An antibody Fv against a bacterial thioredoxin family protein

A site made of loops asks a binder to cover exposed hydrophobic side chains while accommodating the polar backbone and charged groups between them. This bacterial thioredoxin family protein presented such a surface to an antibody Fv.

Target sequence: MKIQVLHIEDCPNWQEAGDRVRLVLDSIGRGDVPVEFVLIRTEAEAVSSGFAGSPTILLDGQDLFPSQGNTADLACRVYLTERGFAGAPTVGQLERTLQEREALSGDRS

Starting Fv: VH: QITLKESGPTLVKPTQTLTLTCTVSGFSLTTALVHWIRQPPGKALEWLGVILNEGIQDYNAAFMSRLTITKDNSKNQVVLTMNNMDPVDTATYYCARATTSLLVIDYWGQGTLVTVSS VL: DIQMTQSPSSLSASVGDRVTITCKASQDVEDDVAWYQQKPGKAPKLLIYDASTRFTGVPDRFSGSGYGTDFTFTISSLQPEDIATYFCQQGYSAPYTFGQGTKLEIK

A model of the two together, with the target as the first chain:
Amino acid sequence: MKIQVLHIEDCPNWQEAGDRVRLVLDSIGRGDVPVEFVLIRTEAEAVSSGFAGSPTILLDGQDLFPSQGNTADLACRVYLTERGFAGAPTVGQLERTLQEREALSGDRS
Amino acid sequence: QITLKESGPTLVKPTQTLTLTCTVSGFSLTTALVHWIRQPPGKALEWLGVILNEGIQDYNAAFMSRLTITKDNSKNQVVLTMNNMDPVDTATYYCARATTSLLVIDYWGQGTLVTVSS
Amino acid sequence: DIQMTQSPSSLSASVGDRVTITCKASQDVEDDVAWYQQKPGKAPKLLIYDASTRFTGVPDRFSGSGYGTDFTFTISSLQPEDIATYFCQQGYSAPYTFGQGTKLEIK
């Protein structure tokens, strides 16, 4: 299991997104999973990495929020949350999504 | 120069549908959110809703049952549709911009007064 | 819904005076408060966002402060062109609610 937070320099929300991912991983007993921050500098890097705006959060190369606020541009990403539009997913959104992906990837074997 | 301009009817009868168009220039709708806000005479501003893209909107629950916001990036237009108008809906209606980087309303249209009466 | 209670509803001051307007949120909104100026017949203008950050081109005499529920907007030395209605907005949670406004007049 591998988590990457893809970001650009001009968007401030990637660090908070990473902190929230760390918080959720620890709370679900996955303190073993590292969170990698990946700086995206070019459109070619964005295409090859699966970047869909800053921050993009990938689990094993797949976007955790594939239909939320996607942009092809090297630009800031906006997430629709329970409170409204925000620059990063909430802890609750991350918790639900990570638990769902873990359930789909296999039984607790 | 960043501008937003509201256009549409200024007089609507009770039960009719209001359609307002926000025409923008000086920025790309692809990296912007557009809010609709209204101000009844002598009262506080009321937030109606916001659109990021087609199918990605957030509405004030008080208006959600009769409110639709749509966006056409190629025409630089955002459209507000509000069904079943009532005299209490008489207000000045504004469209306003926020960028995806700031998420704060930074530029407003000048507003258009809509009167709902028989 | 988060209520934004603004005070005073109107005030009258002389050129050069320090003017203070407050907003109180009915629940914690962190620093997600913006302040707007609206002159008669004109579109609102953003002055302050994130409680204390001046928007581009806003004169230094305008400032804001606060965190949580209590917010203050200050004009350090009132100028004649500052005649307007001022209002706060919380951006923490939809629906994004506004204070009722403060009408500022010059004596």
């Amino acid at each position: 299991m591998k988590i990457q937070v893809l970001h650009i320099e001009d968007c401030p929300n990637w660090q908070e997104a990473g902190d929230r991912v760390r918080l959720v991983l620890d709370s679900i007993g996955r303190g073993d999973v590292p969170v990698e921050f990946v700086l995206i500098r070019t459109e070619a890097e964005a295409v090859s990495s699966g970047f869909a705006g800053s921050p993009t959060i990938l689990l094993d190369g797949q976007d955790l929020f594939p239909s939320q606020g996607n942009t092809a541009d090297l630009a800031c990403r906006v997430y629709l949350t329970e409170r409204g539009f925000a620059g990063a997913p909430t802890v609750g959104q991350l918790e639900r999504t990570l638990q769902e992906r873990e359930a789909l990837s296999g039984d607790r074997s | 120069q960043i501008t937003l301009k509201e256009s549409g009817p200024t007089l609507v009868k009770p039960t009719q549908t209001l359609t307002l168009t926000c025409t923008v220039s000086g920025f790309s709708l692809t990296t912007a959110l557009v809010h609709w806000i209204r101000q009844p005479p002598g009262k506080a501003l009321e937030w109606l809703g916001v659109i990021l893209n087609e199918g990605i909107q957030d509405y004030n629950a008080a208006f959600m049952s009769r409110l639709t916001i749509t966006k056409d990036n190629s025409k630089n237009q955002v459209v507000l549709t509000m069904n079943n108008m009532d005299p209490v809906d008489t207000a000045t209606y504004y469209c306003a911009r926020a960028t995806t980087s700031l998420l704060v309303i930074d530029y407003w249209g000048q507003g258009t007064l809509v009167t709902v009466s028989s | 819904d988060i209520q934004m209670t603004q005070s005073p509803s109107s005030l009258s001051a002389s050129v050069g005076d320090r003017v203070t307007i407050t907003c109180k949120a009915s629940q914690d909104v962190e620093d997600d408060v913006a302040w707007y100026q609206q002159k008669p017949g004109k579109a609102p203008k953003l002055l302050i966002y994130d409680a204390s950050t001046r928007f581009t081109g806003v004169p230094d005499r305008f400032s804001g402060s606060g965190y949580g529920t209590d917010f203050t907007f200050t004009i350090s030395s009132l100028q004649p062109e500052d005649i307007a209605t001022y209002f706060c907005q919380q951006g923490y949670s939809a629906p994004y609610t506004f204070g009722q406004g403060t009408k500022l007049e010059i004596k």

All structures and binding outcomes here were computed, not measured. Numbering is sequential along each chain; binder residues carry VH or VL, and the rest belong to the target.

Initially, VH Leu33, VH Val50, VH Leu52 and VH Ile56 gathered around the target's Phe85. CDR-H3 lay against Cys76, Val78 and Ala86, while CDR-L3 hydrogen-bonded to Arg83 and the Phe85 backbone. Each step mutated the incumbent, the best design so far, and was judged against it.

The first step, VH Val50Tyr in CDR-H2, ranked far worse. Valine had rested against Phe85, and the mutant could not be placed reliably on the target. A phenol ring may simply have been too large for that space.

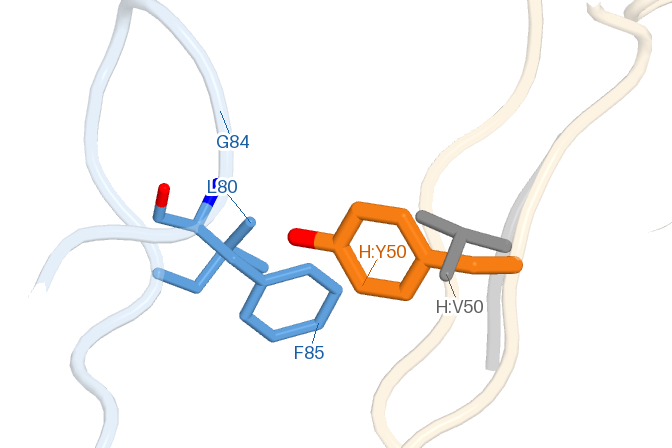
VH Val50Tyr is overlaid on the earlier pose near Leu80, Gly84 and Phe85, with the old side chain gray, the new one orange and target residues blue. These views use one predicted model apiece and draw its polar contacts as dashes; the description keeps to bonds found in a majority of the models.

VH Leu52Asn/VL Asp31Glu was predicted to bind far better and became the incumbent. VH Asn52 kept leucine's contact with Phe85 but gave up Val78, and neither acid at VL 31, in CDR-L1, engaged the target steadily. Elsewhere, VH Asp58 gained Phe85 and VL Tyr96 lost its hydrogen bond to that residue's backbone. These changes did not readily explain so large a gain, and neither mutation was tested alone.

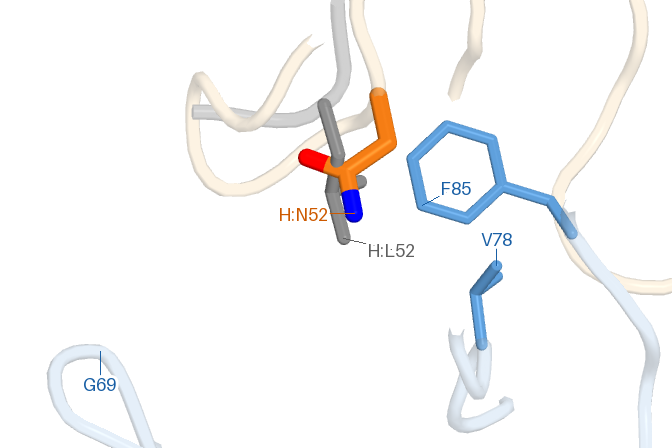
VH Leu52Asn is shown with Gly69, Val78 and Phe85.

VL Tyr92Trp in CDR-L3 ranked about the same and was not kept. Both rings lay against Arg83, and the hydrogen bond to it came from the binder's backbone, which probably made the exchange easy.

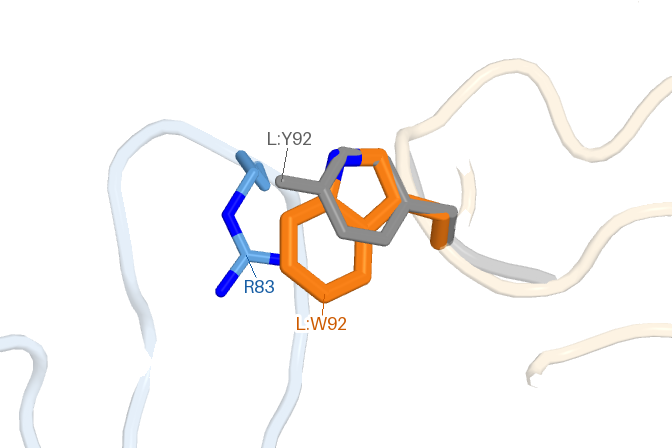
VL Tyr92Trp is shown beside Arg83.

The pair VH Asp58Lys/VL Tyr96Leu was predicted to impair binding severely. Lysine retained Phe85 but lost Leu80, while leucine gave up tyrosine's glancing contacts with Arg83, Gly84 and Phe85. Either the charge reversal in CDR-H2 or the missing ring in CDR-L3 could have been responsible.

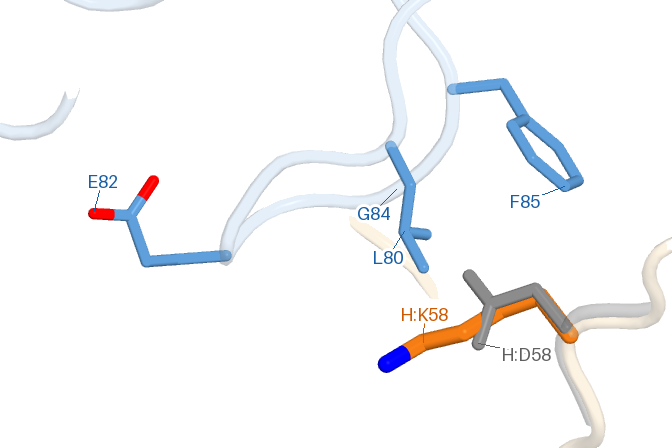
VH Asp58Lys appears with Leu80, Glu82, Gly84 and Phe85.

With VH Glu54Ser in CDR-H2, the design ranked better and became the incumbent. Glutamate had hydrogen-bonded to Ser67; serine instead sat against Gly69 and bonded to the Asn70 backbone, while VH Ile56 picked up Gln68. The shorter side chain seemingly let the two loops settle closer together.

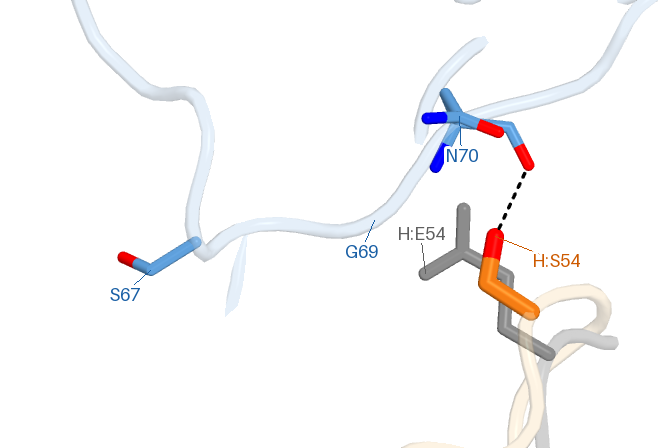
VH Glu54Ser is drawn with Ser67, Gly69 and Asn70.

VH Asn53Phe/VL Ala94Gln was predicted to be very damaging. Asparagine had only grazed the target, whereas phenylalanine pressed on Gly69 and Val78. Glutamine kept the main-chain hydrogen bond with Arg83 and added packing there. However, VH Ser54 lost its bond to Asn70 and VH Ile56 left Gln68, suggesting that the added bulk displaced CDR-H2.

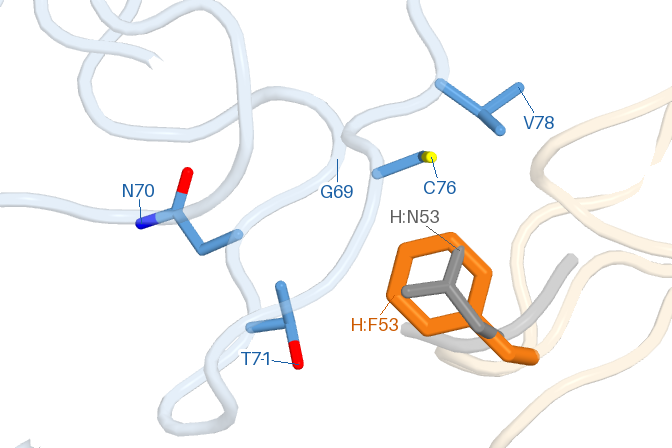
VH Asn53Phe is shown among Gly69, Asn70, Thr71, Cys76 and Val78.

In CDR-H1, VH Thr30Arg was predicted to be tolerated, without displacing the incumbent. A hydrogen bond to Asp73 became a salt bridge. The cost of desolvating and ordering arginine may have cancelled the added attraction.

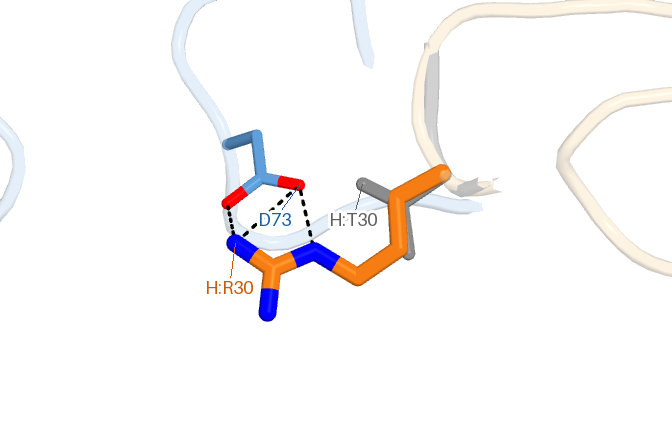
VH Thr30Arg appears beside Asp73.

VH Ile56His ranked far worse. Isoleucine had bridged Gln68 and Phe85, but histidine only brushed Gly69 and Phe85. A flat, polar ring was apparently a poor substitute for a branched hydrocarbon between these two stretches of the target.

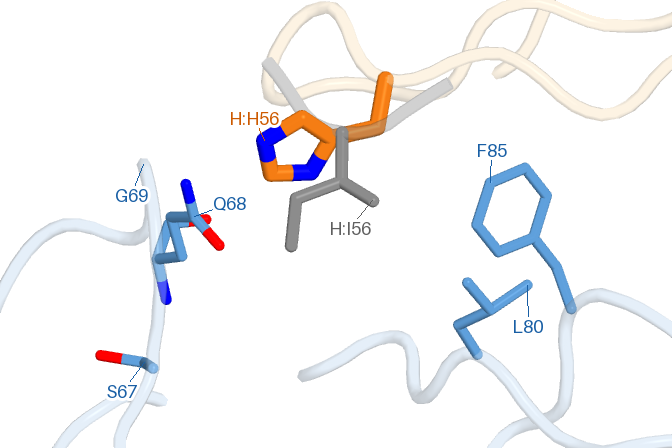
VH Ile56His is drawn with Ser67, Gln68, Gly69, Leu80 and Phe85.

VH Thr30Ser left the ranking essentially unchanged, and threonine stayed. Serine lost the hydrogen bond to Asp73 and made only faint contact with it and Thr71. Together with the arginine result, this suggested that the Asp73 interaction contributed little.

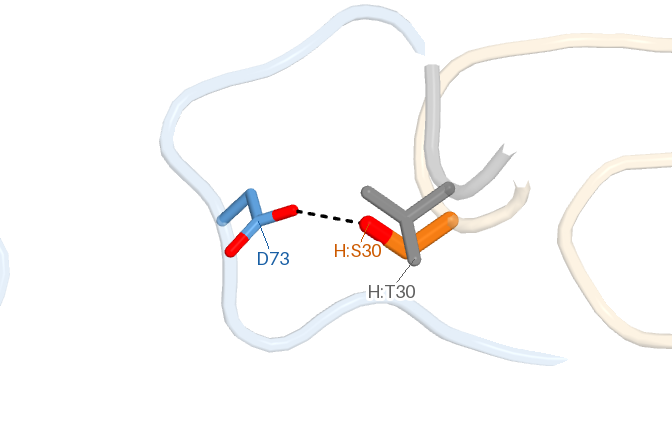
VH Thr30Ser is shown near Asp73.

Next, VH Ser54Asp/VL Ala94Leu was predicted to bind far worse. Aspartate stayed against Gly69 but lost the Asn70 hydrogen bond, and leucine kept the main-chain bond with Arg83 while adding Gly84. VH Ile56 also lost Gln68, and VH Asp58 lost Phe85. A carboxylate cannot donate a hydrogen bond as serine can, which may have mattered, although the leucine could share the blame.

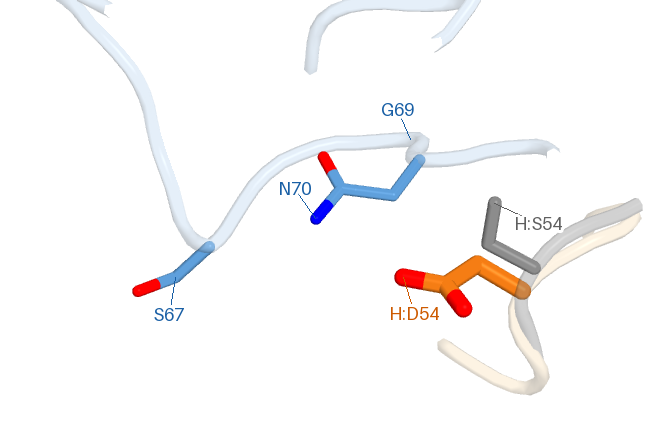
VH Ser54Asp appears with Ser67, Gly69 and Asn70.

VL Tyr92Trp, now made in the incumbent carrying VH Ser54, again ranked about level and was set aside. The backbone hydrogen bond and the packing against Arg83 both survived, so either aromatic seemed to serve.

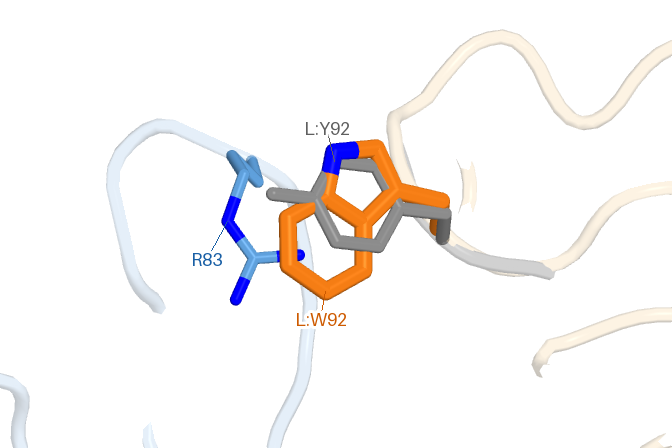
VL Tyr92Trp is drawn next to Arg83.

In CDR-H3, VH Leu103Phe was predicted to impair binding. The ring kept leucine's contacts with Val78 and Ala86 and added Phe85 and Gly87. Meanwhile VH Leu33 lost Val78, VH Ile56 lost Gln68 and VH Asp58 lost Leu80, as though the larger residue had propped the rest of the interface open.

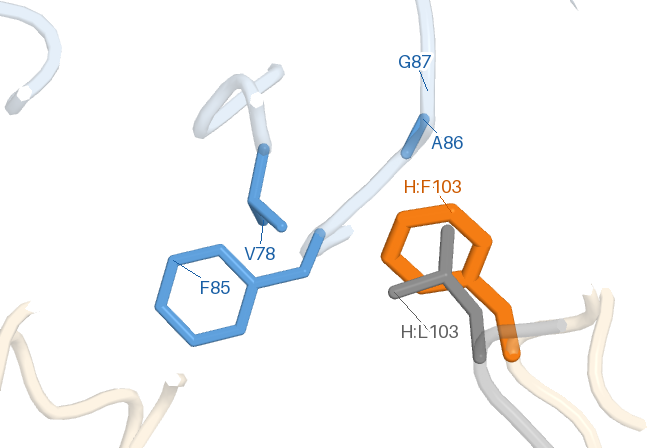
VH Leu103Phe is shown with Val78, Phe85, Ala86 and Gly87.

VH Ser54Gln/VH Thr100Tyr ranked worse. Glutamine replaced serine's defined contacts at Gly69 and Asn70 with a scatter of marginal ones. In CDR-H3, tyrosine held Cys76 but traded Val78 for Ala75. Either enlargement could have spoiled the fit.

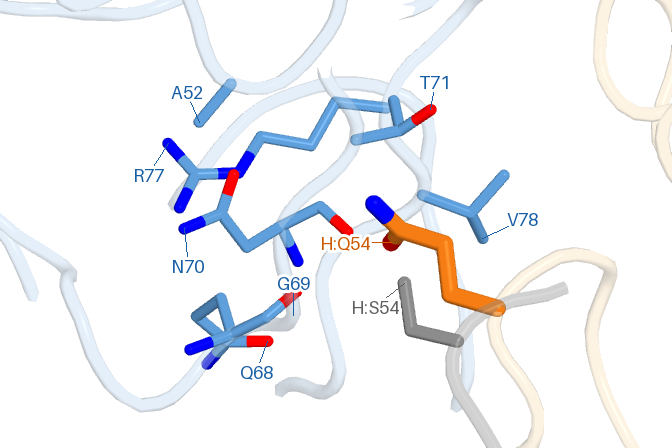
VH Ser54Gln appears among Ala52, Gln68, Gly69, Asn70, Thr71, Arg77 and Val78.

Combined as VH Ser54Asp/VL Ser93Ala, the next mutations were predicted to be damaging. Alanine lay against Arg83 just as serine had. Aspartate lost the Asn70 bond and merely skimmed that loop, and VH Ile56 again left Gln68. The contacts pointed toward the aspartate, though it was never tested alone.

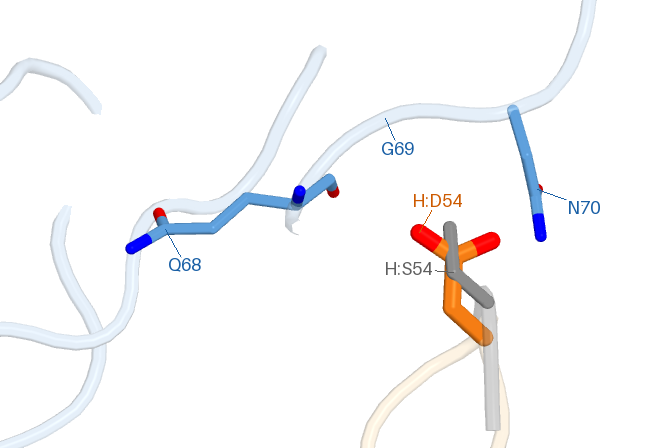
VH Ser54Asp is drawn with Gln68, Gly69 and Asn70.

VH Gln57Lys/VH Asp58Leu ranked far below the incumbent. Lysine lost glutamine's slight contact with Leu80 and Phe85, while leucine kept Phe85 but exchanged Leu80 for Gly84. VH Leu33 lost Val78, VH Ile56 lost Gln68 and VL Ser93 lost Arg83. Changing both the charge and the shape of this strand may have shifted the whole Fv.

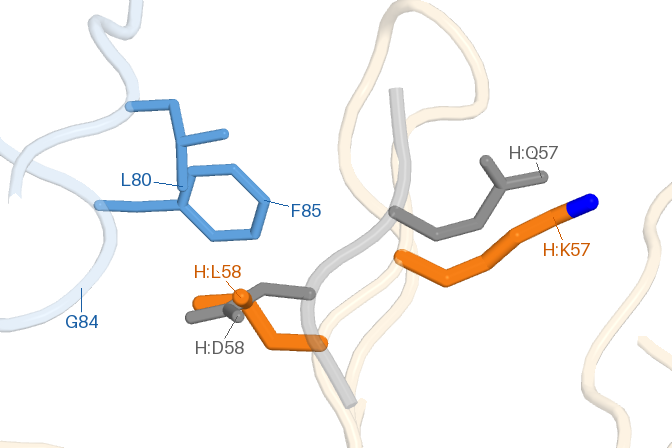
VH Gln57Lys/VH Asp58Leu is shown with Leu80, Gly84 and Phe85.

VH Ser101Arg/VL Glu31Asp was predicted to bind worse. Serine in CDR-H3 had lightly touched Pro12 and Cys76; arginine leaned on Cys76 and hydrogen-bonded to the Asp10 backbone, but VH Ile56 lost Gln68. The restored VL Asp31 still made no stable contact. The arginine may have disturbed the fit, though an indirect effect of the reversion could not be excluded.

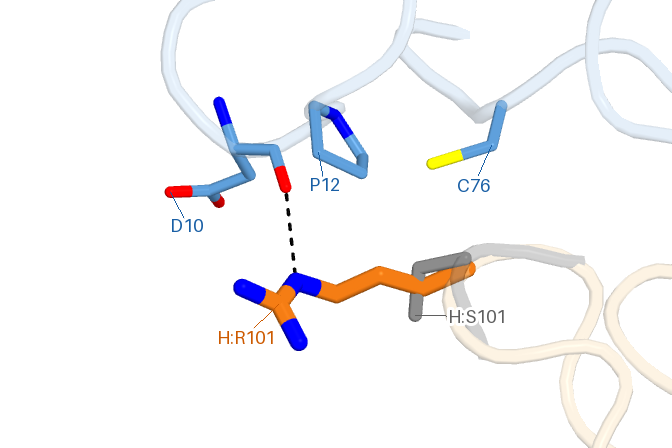
VH Ser101Arg appears with Asp10, Pro12 and Cys76.

VH Asn52Tyr was predicted to be severely damaging. Asparagine had sat against Phe85, and with tyrosine no dependable arrangement of the complex emerged. Crowding was a plausible cause, as at VH 50.

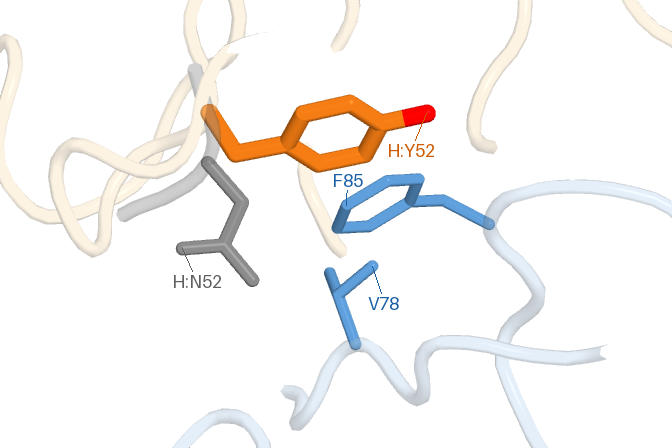
VH Asn52Tyr is drawn with Val78 and Phe85.

VH Asp58Val/VL Tyr92Gln ranked far worse. Valine kept Phe85 but lost Leu80, glutamine lost both the backbone hydrogen bond and the firm packing at Arg83, and VH Ile56 left Gln68. With both chains affected, the cost could not be assigned to either mutation.

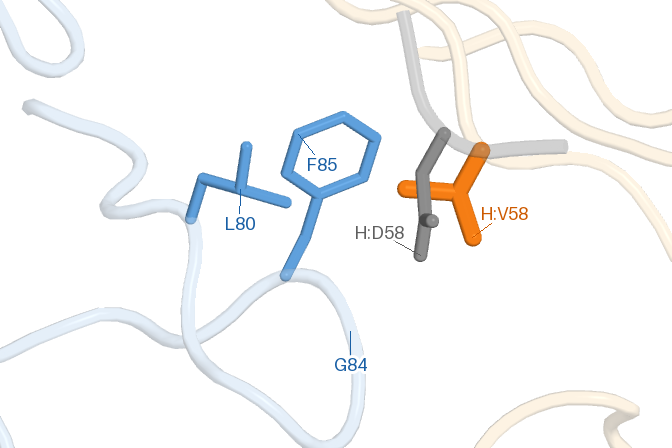
VH Asp58Val is shown near Leu80, Gly84 and Phe85.

The best design overall carried VH Leu52Asn/VH Glu54Ser/VL Asp31Glu. It was predicted to bind far better than the starting Fv, and its interface was modelled with confidence.

Final Fv: VH: QITLKESGPTLVKPTQTLTLTCTVSGFSLTTALVHWIRQPPGKALEWLGVINNSGIQDYNAAFMSRLTITKDNSKNQVVLTMNNMDPVDTATYYCARATTSLLVIDYWGQGTLVTVSS VL: DIQMTQSPSSLSASVGDRVTITCKASQDVEEDVAWYQQKPGKAPKLLIYDASTRFTGVPDRFSGSGYGTDFTFTISSLQPEDIATYFCQQGYSAPYTFGQGTKLEIK

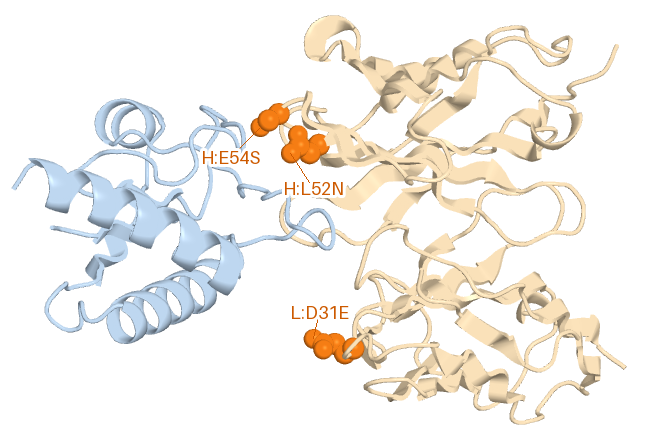
The whole final complex is shown with the target pale blue, the binder pale orange and the side chains that differ from the start as orange spheres.

For this target, the predictions favored modestly sized side chains around Phe85: aliphatic VH Leu33, VH Val50 and VH Ile56, with polar VH Asn52 and VH Asp58. Every replacement of that aspartate lost Leu80, although each came with a second mutation. They also favored a small hydroxyl residue at VH 54 against Gly69 and Asn70, leucine at VH 103 against Val78 and Ala86, and probably an aromatic at VL 92, where the CDR-L3 backbone met Arg83. VH 30 accepted threonine, serine or arginine.

The changes to avoid, by the same predictions, were rings at VH 50, VH 52, VH 56 and VH 103, and longer or charged residues at VH 54. Extra local contact brought no predicted benefit when CDR-H2 loosened its hold on the loop from Gln68 to Asn70.